# Nanobody mutations at the surface of PilT

The target is an 88-residue stretch of the twitching motility protein PilT from Enterobacteriaceae, an ATPase that retracts type IV pili. The site combines strands with a neighbouring helical surface, and offers both hydrophobic and charged side chains.

Target sequence: MSFRRRRKIRFRSQLAGSLCAVLAQKLLPARQGGRVALYELLVNTPAVANLIREGKVHQLPGVMQTGMQAGMLTFTQSFQQRVAAGAL

Starting nanobody: QVQLQESGGGLVQAGGSLRLSCAASGRTSSIDLTGWFRQAPGKEREFVAAIDLSSGSTNYADSVKGRFTISRDNAKNTVYLQMNSLKPEDTAVYYCAALVRISGPLYRLYWGQGTQVTVSS

The two are predicted to dock like this:
Amino acid sequence: MSFRRRRKIRFRSQLAGSLCAVLAQKLLPARQGGRVALYELLVNTPAVANLIREGKVHQLPGVMQTGMQAGMLTFTQSFQQRVAAGAL
Amino acid sequence: QVQLQESGGGLVQAGGSLRLSCAASGRTSSIDLTGWFRQAPGKEREFVAAIDLSSGSTNYADSVKGRFTISRDNAKNTVYLQMNSLKPEDTAVYYCAALVRISGPLYRLYWGQGTQVTVSS
Repeated sequence: MSFRRRRKIRFRSQLAGSLCAVLAQKLLPARQGGRVALYELLVNTPAVANLIREGKVHQLPGVMQTGMQAGMLTFTQSFQQRVAAGAL
Repeated sequence: QVQLQESGGGLVQAGGSLRLSCAASGRTSSIDLTGWFRQAPGKEREFVAAIDLSSGSTNYADSVKGRFTISRDNAKNTVYLQMNSLKPEDTAVYYCAALVRISGPLYRLYWGQGTQVTVSS
């Protein structure tokens, strides 16, 4: 195992153990004027923590899509919510 | 700037299928998310489906789940809506829309001109 690989594994383990949540935001003009945000929320559940440790971040969107009970939300779900509310 | 061109609409019998295309041109590398919407006469525009082009995440309206599939071909800068088991209630003008990054957290929504889908009983 190379020196760079060992540093990456240690970093991912530290991140998985300490992360609480990540909130991302996209701002755009609202239909009626002003601004509206789309949100994406990743919550560090045990499943998410395992994916982070293994460097499998490309699998996180699927976990978020099905993780609404844990408070997770994808940008596509947020987009649907804003349209349904008439904001877009 | 981004331009969107829908195609693939038409007249189809109930139970049939159509595939819509949304071809993007211009600053296509700045497109983060593409969605499909529809508007029937006398009704408000409603969400149909969306795909996040960076993550591959998809979302569908309940009325189309299991019948419609959104997909993409990044090499062609095109997003598709495969519509199966079509019902007369699916009759509408279908629009694609693209969420384009302008600067930092700032985005803009661009719309296509629409394509008519008519489902006869």

Numbering runs sequentially along each chain, not by an antibody scheme. The nanobody's CDR3 pairs with the backbone of target L27, while CDR1, CDR2 and part of the framework cover target F75, T76, F79, Q80 and V83. Nothing here has been measured: all structures and effects are predictions. Each design is built on the working design, the best so far, and compared with it.

## S57K

In CDR2, S57 hydrogen-bonds to target T76. Changing it to lysine is predicted to be deleterious. K57 only grazes target G62 and Q65, and binder L33, F47 and A50 each lose some packing. The long, charged side chain apparently finds no partner to compensate.

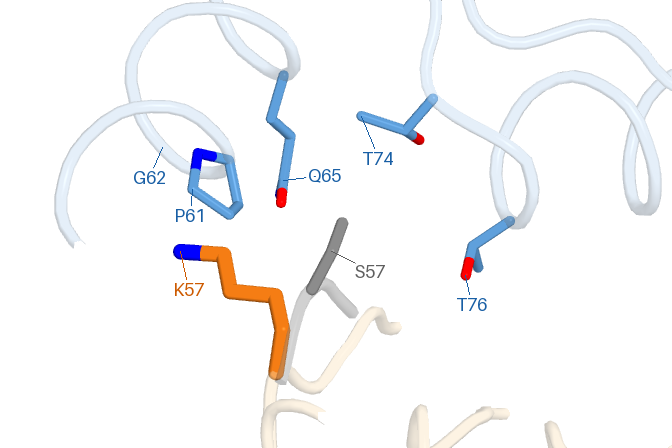
S57K near target G62, Q65 and T76, with the old side chain gray, the new one orange and target residues blue. Throughout, dashed lines are the polar contacts of just the one model drawn; the description keeps to bonds found in a majority of the models.

## T58W+L99Y

The backbone of CDR2's T58 hydrogen-bonds to target Q65, and CDR3's L99 rests on target L28. With aromatics at both positions, the design ranks worse. W58 keeps the bond and packs on Q65, and Y99 spreads over target L28, P29 and F79. However, binder L33 lets go of target F75 and T76, so the added bulk may disturb the fit nearby.

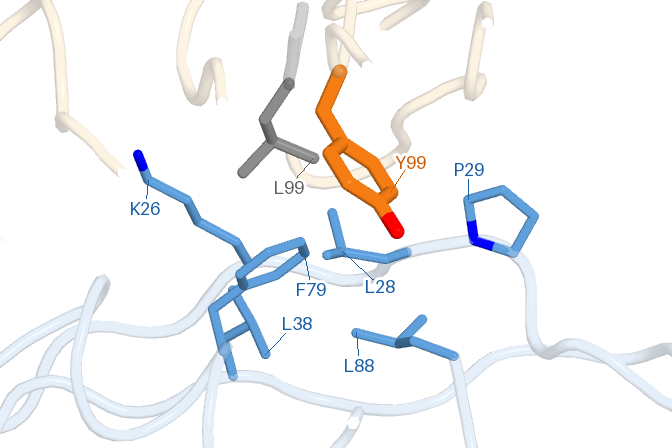
L99Y among target L28, P29, L38 and F79.

## A50Y+T58V

A50 in CDR2 lies against target T76 and F79, while T58 makes its backbone bond to target Q65. The modelled interface deteriorates sharply, and no reliable pose emerges. Tyrosine may be too large for the alanine's space, though the valine could also contribute.

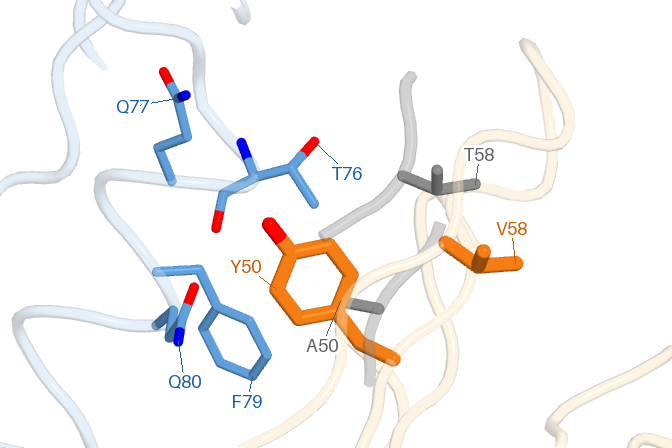
A50Y+T58V with target T76, Q77, F79 and Q80.

## L33G

CDR1's L33 sits on target F75, T76 and F79. Removing its side chain is predicted to be harmful, and the nanobody can no longer be placed with confidence. Glycine presumably leaves this largely hydrophobic patch uncovered and may loosen the loop.

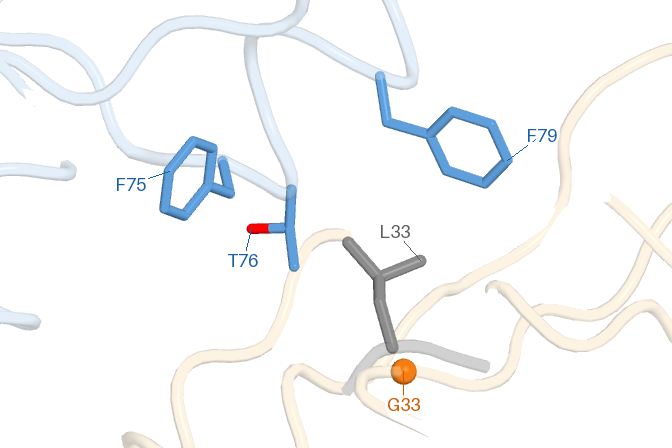
L33G facing target F75, T76 and F79.

## A50H+N59Q

A50 touches target T76 and F79. N59, also in CDR2, packs on target T76 and Q77 and hydrogen-bonds to Q80 and the T76 backbone. This pair ranks worse. H50 contacts F79 and Q80, while Q59 retains only the Q80 bond. Both positions thus give up T76, a loss that new packing on target L28, V83 and L88 seemingly cannot offset.

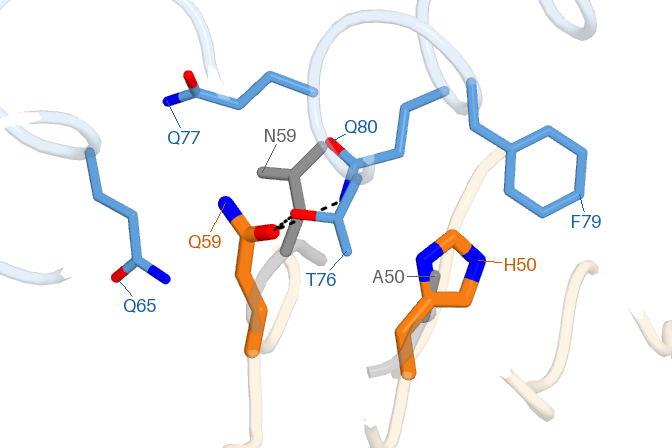
A50H+N59Q beside target T76, Q77, F79 and Q80.

## A50Q+Y107M

Here A50, on target T76 and F79, changes along with CDR3's Y107, which packs on target K26 and pairs with the L27 backbone. The combination is predicted to be strongly deleterious and yields no trustworthy pose. Crowding at 50 and loss of the ring at 107 are both plausible causes.

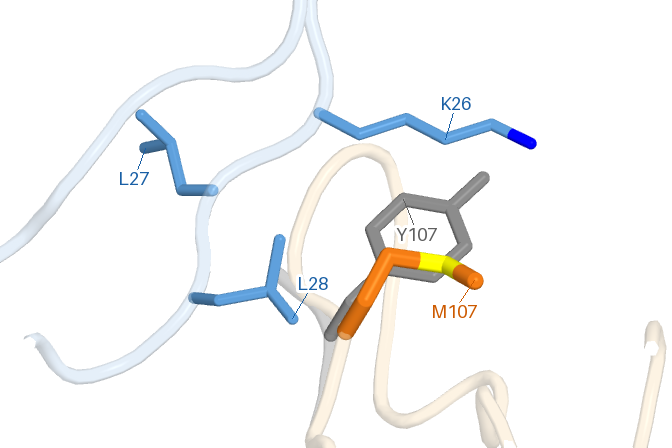
Y107M next to target K26, L27 and L28.

## T58L+L99F

These mutations replace T58, backbone-bonded to target Q65, and L99, which contacts target L28. The design ranks far worse, with its placement uncertain. As with T58W+L99Y, a larger residue at 58 accompanies a ring at 99, and either could be the poor fit.

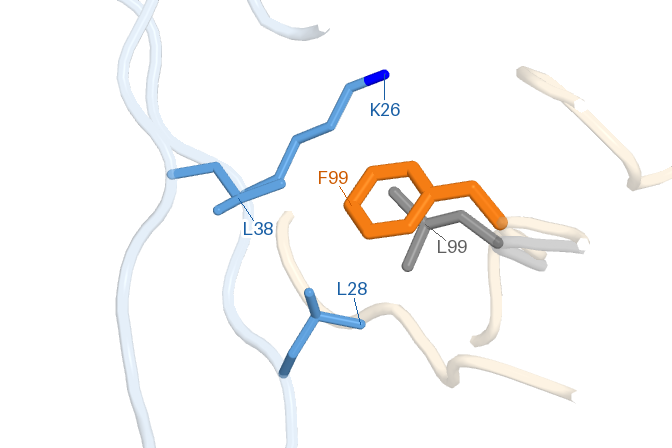
L99F with target K26, L28 and L38.

## D32T+L33Y

In CDR1, D32 forms a salt bridge with target K26, and L33 covers target F75, T76 and F79. Changing both is predicted to be very harmful. With no dependable pose to inspect, one can only suspect that tyrosine overfills the leucine's site or that threonine suits the loop badly.

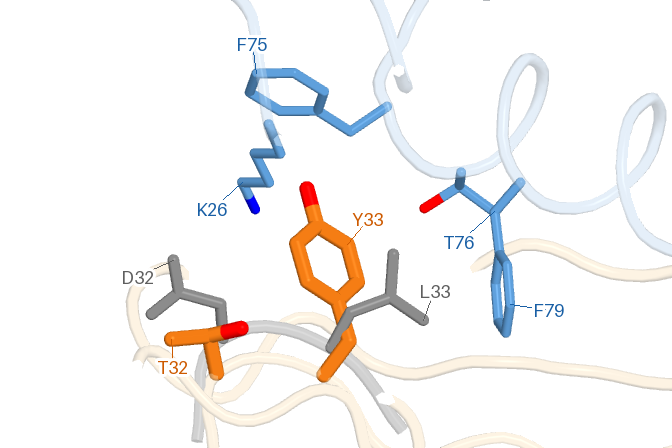
D32T+L33Y near target K26, F75, T76 and F79.

## A50V+L109D

Both A50 and CDR3's L109 pack on target F79, and A50 also meets T76. The modelled interface deteriorates severely, leaving no convincing arrangement. Burying a carboxylate against phenylalanine would be costly, but valine may be at fault too, since every design that enlarges A50 has fared worse.

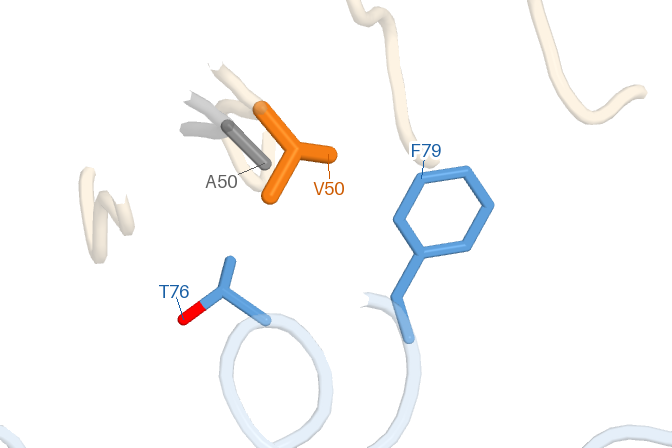
A50V opposite target T76 and F79.

## L33I+S55R

L33 lies on target F75, T76 and F79, and CDR2's S55 touches target P61. Together the mutations are predicted to be neutral, so the starting nanobody remains the working design. I33 keeps the leucine's partners, and R55 stays on P61 while forming a salt bridge with target E40. That gain may be cancelled by binder F47 leaving target V83 and A50 leaving target F79.

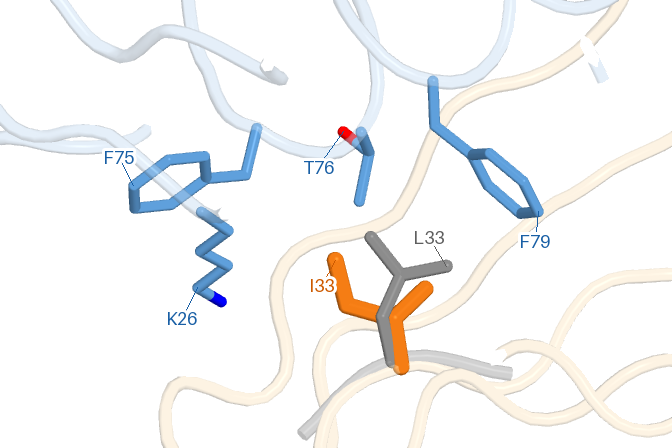
L33I with target K26, F75, T76 and F79.

## D32M

The aspartate that pairs with target K26 becomes methionine. The design ranks worse. M32 merely brushes K26, and the contacts of binder S57 with target T76 and binder L106 with target L27 disappear. A long nonpolar side chain is probably a poor partner for the lysine's charged tip.

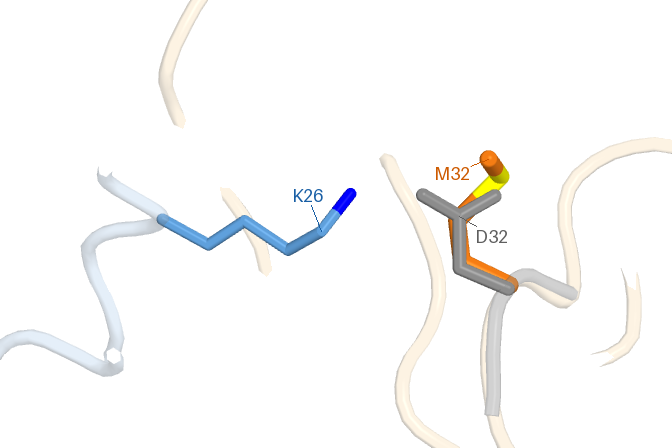
D32M beside target K26.

## D32S

The same aspartate, salt-bridged to target K26, now becomes serine. This is predicted to be beneficial and becomes the working design. S32 hydrogen-bonds to K26, suggesting that a small polar partner suffices without a charge, although the contacts do not explain why it outdoes aspartate. Binder S57 loses its bond to target T76, so that bond appears dispensable.

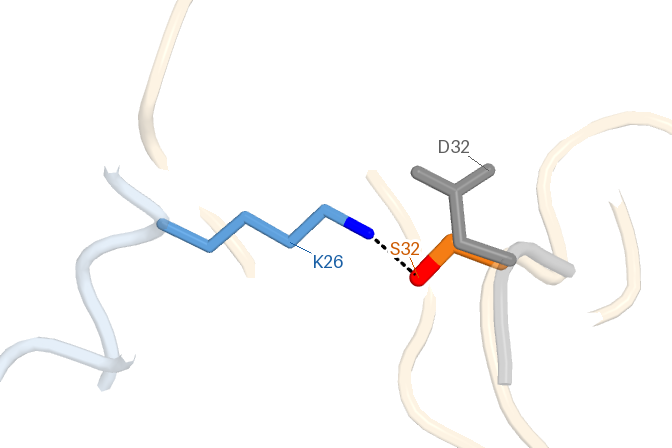
D32S beside target K26.

## T58S+L106F

T58 reaches target Q65 through its backbone, and CDR3's L106 packs on target L27. The modelled interface improves, and both mutations are carried forward. S58 preserves the bond, while F106 spans target L27 and R35. A ring lying along an arginine is a plausible gain, though the serine's share cannot be separated. Binder L33's packing on target T76 and N59's bond to the T76 backbone are lost.

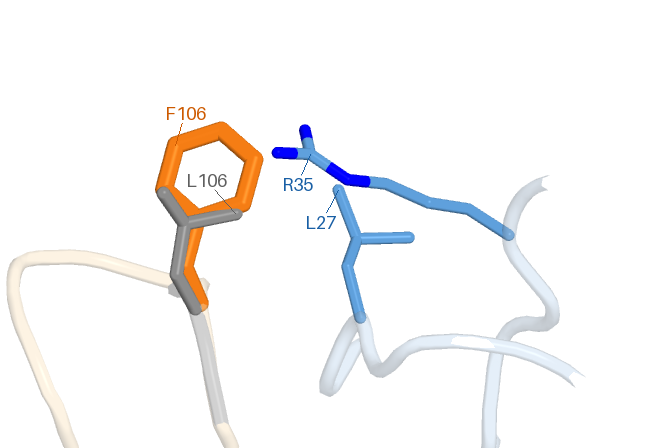
L106F with target L27 and R35.

## N59H+L99I

N59 now packs on target T76 and Q77 and hydrogen-bonds to Q80, while L99 touches target L28. The pair is predicted to be helpful and joins the working design. H59 keeps those contacts and adds packing on Q80, and I99 reaches target L28, L38 and F79. Fuller packing at either position may outweigh the contacts that binder F47 and A50 lose with target F79, and F47 with V83.

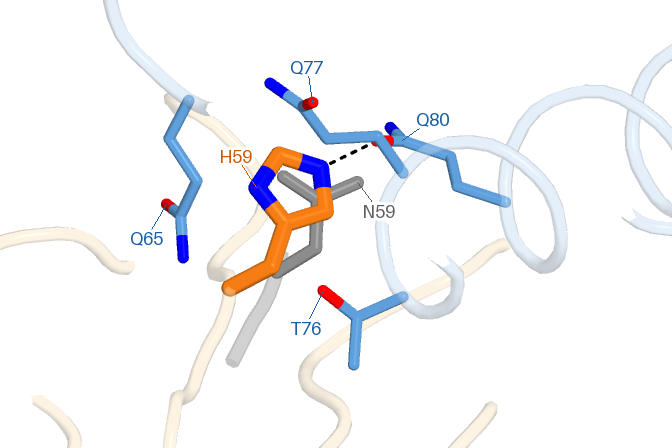
N59H among target Q65, T76, Q77 and Q80.

## P105L+F106Y

In CDR3, P105 packs on target L27 and pairs with its backbone, and F106 covers target L27 and R35. The changes are predicted to be harmless but bring no gain, and are not kept. L105 and Y106 reproduce those contacts, which probably explains the tie. Elsewhere, binder S57 gains a bond to target Q65 and I99 leaves target L38.

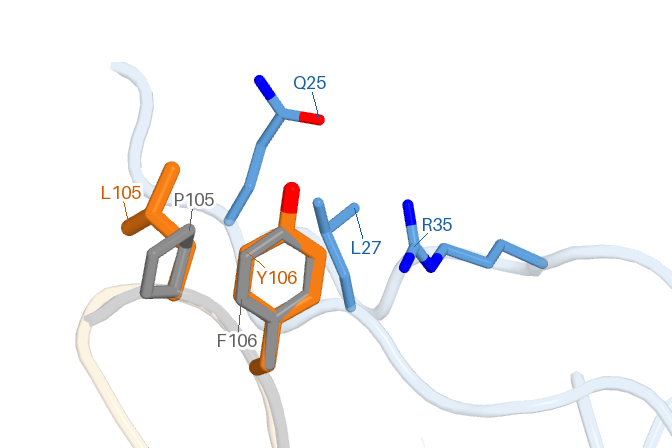
P105L+F106Y with target Q25, L27 and R35.

## A97P+Y107E

A97 in CDR3 only skims target F79, whereas Y107 packs on target K26 and L28 and pairs with the L27 backbone. The design ranks about level and is not adopted. Its pose differs, however: P97 makes no stable contact, and E107 sits at target F75 and T76, hydrogen-bonding there and lying near the like-charged E40. The tie therefore says little about glutamate at the tyrosine's original site.

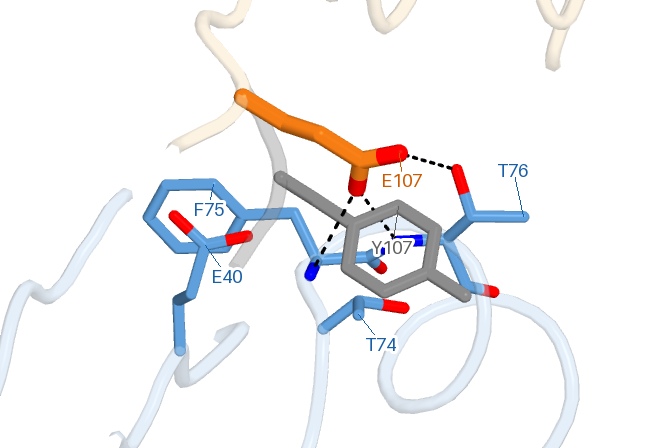
Y107E near target E40, F75 and T76, with the old binder laid onto the new pose.

## Y107R+R108E

Y107 lies along target K26, L27 and L28, and its CDR3 neighbour R108 makes only glancing contact with target L28 and P29. These mutations are predicted to be highly deleterious, and the model settles on no credible pose. Arginine may be repelled by K26, though the charge reversal at 108 could also unsettle the loop.

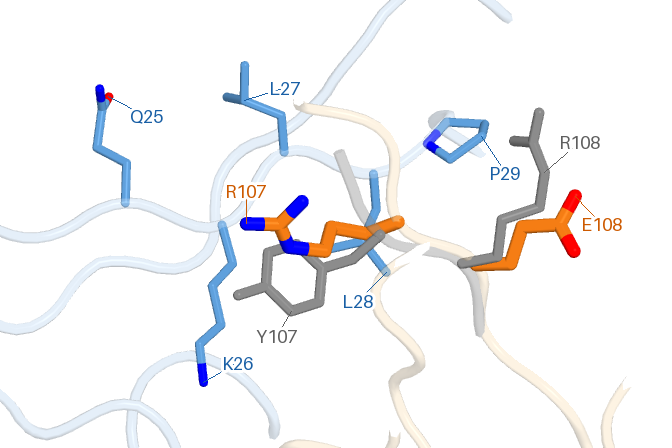
Y107R+R108E with target K26, L27, L28 and P29, the variant laid onto the earlier design's pose.

## F106D+Y107H

F106 rests on target L27 and R35, and Y107 on target K26 and L28, with a backbone bond to L27. The net effect is predicted to be neutral, leaving the working design unchanged. D106 trades its packing for a salt bridge with R35, and H107 keeps the tyrosine's contacts, while binder S32 loses its bond to K26. The gains and losses seem to balance.

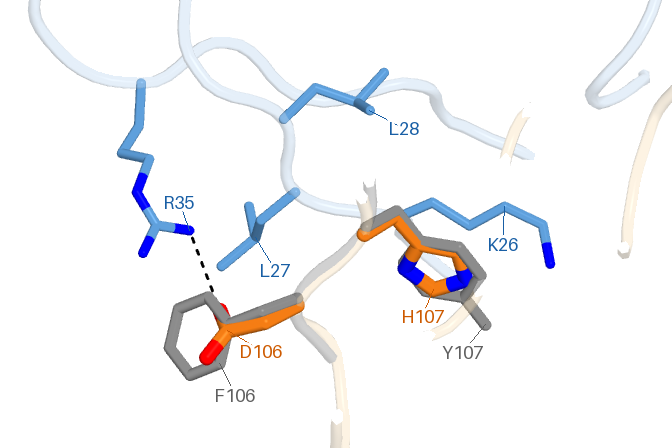
F106D+Y107H with target K26, L27, L28 and R35.

## The resulting design

The best design overall is D32S+T58S+N59H+L99I+L106F. It ranks far better than the starting nanobody, and its interface is predicted with confidence.

Final sequence: QVQLQESGGGLVQAGGSLRLSCAASGRTSSISLTGWFRQAPGKEREFVAAIDLSSGSSHYADSVKGRFTISRDNAKNTVYLQMNSLKPEDTAVYYCAAIVRISGPFYRLYWGQGTQVTVSS

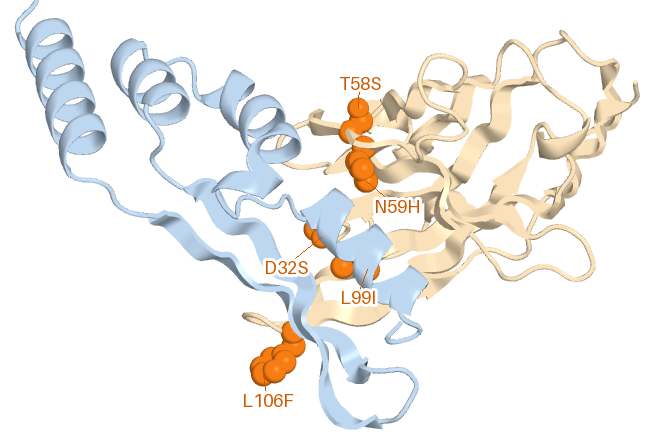
The final complex, with the target pale blue, the binder pale orange and side chains that differ from the start as orange spheres.

## What this target wants

The predictions favor aliphatic cover for the target's hydrophobic surface: leucine or isoleucine at binder 33 over F75, T76 and F79, and isoleucine at 99 between L28, L38 and F79. Binder F37 and L109 complete the packing on F79.

Along the target strand, they favor keeping the backbone bonds from binder 105 and 107 to L27, with a ring at 107 against K26 and L28. Binder 106 suits an aromatic residue across target L27 and R35, although aspartate paired with R35 appears comparable. The preferred polar partners are serine at binder 32 for target K26, serine at 58, whose backbone meets target Q65, and histidine at 59 for target Q80.

The predictions disfavor glycine at binder 33, methionine at 32 and lysine at 57. They also caution against enlarging 50 or making 58 more hydrophobic, and against aromatics at 33 or 99, arginine at 107 and aspartate at 109, although those changes were seen only in pairs.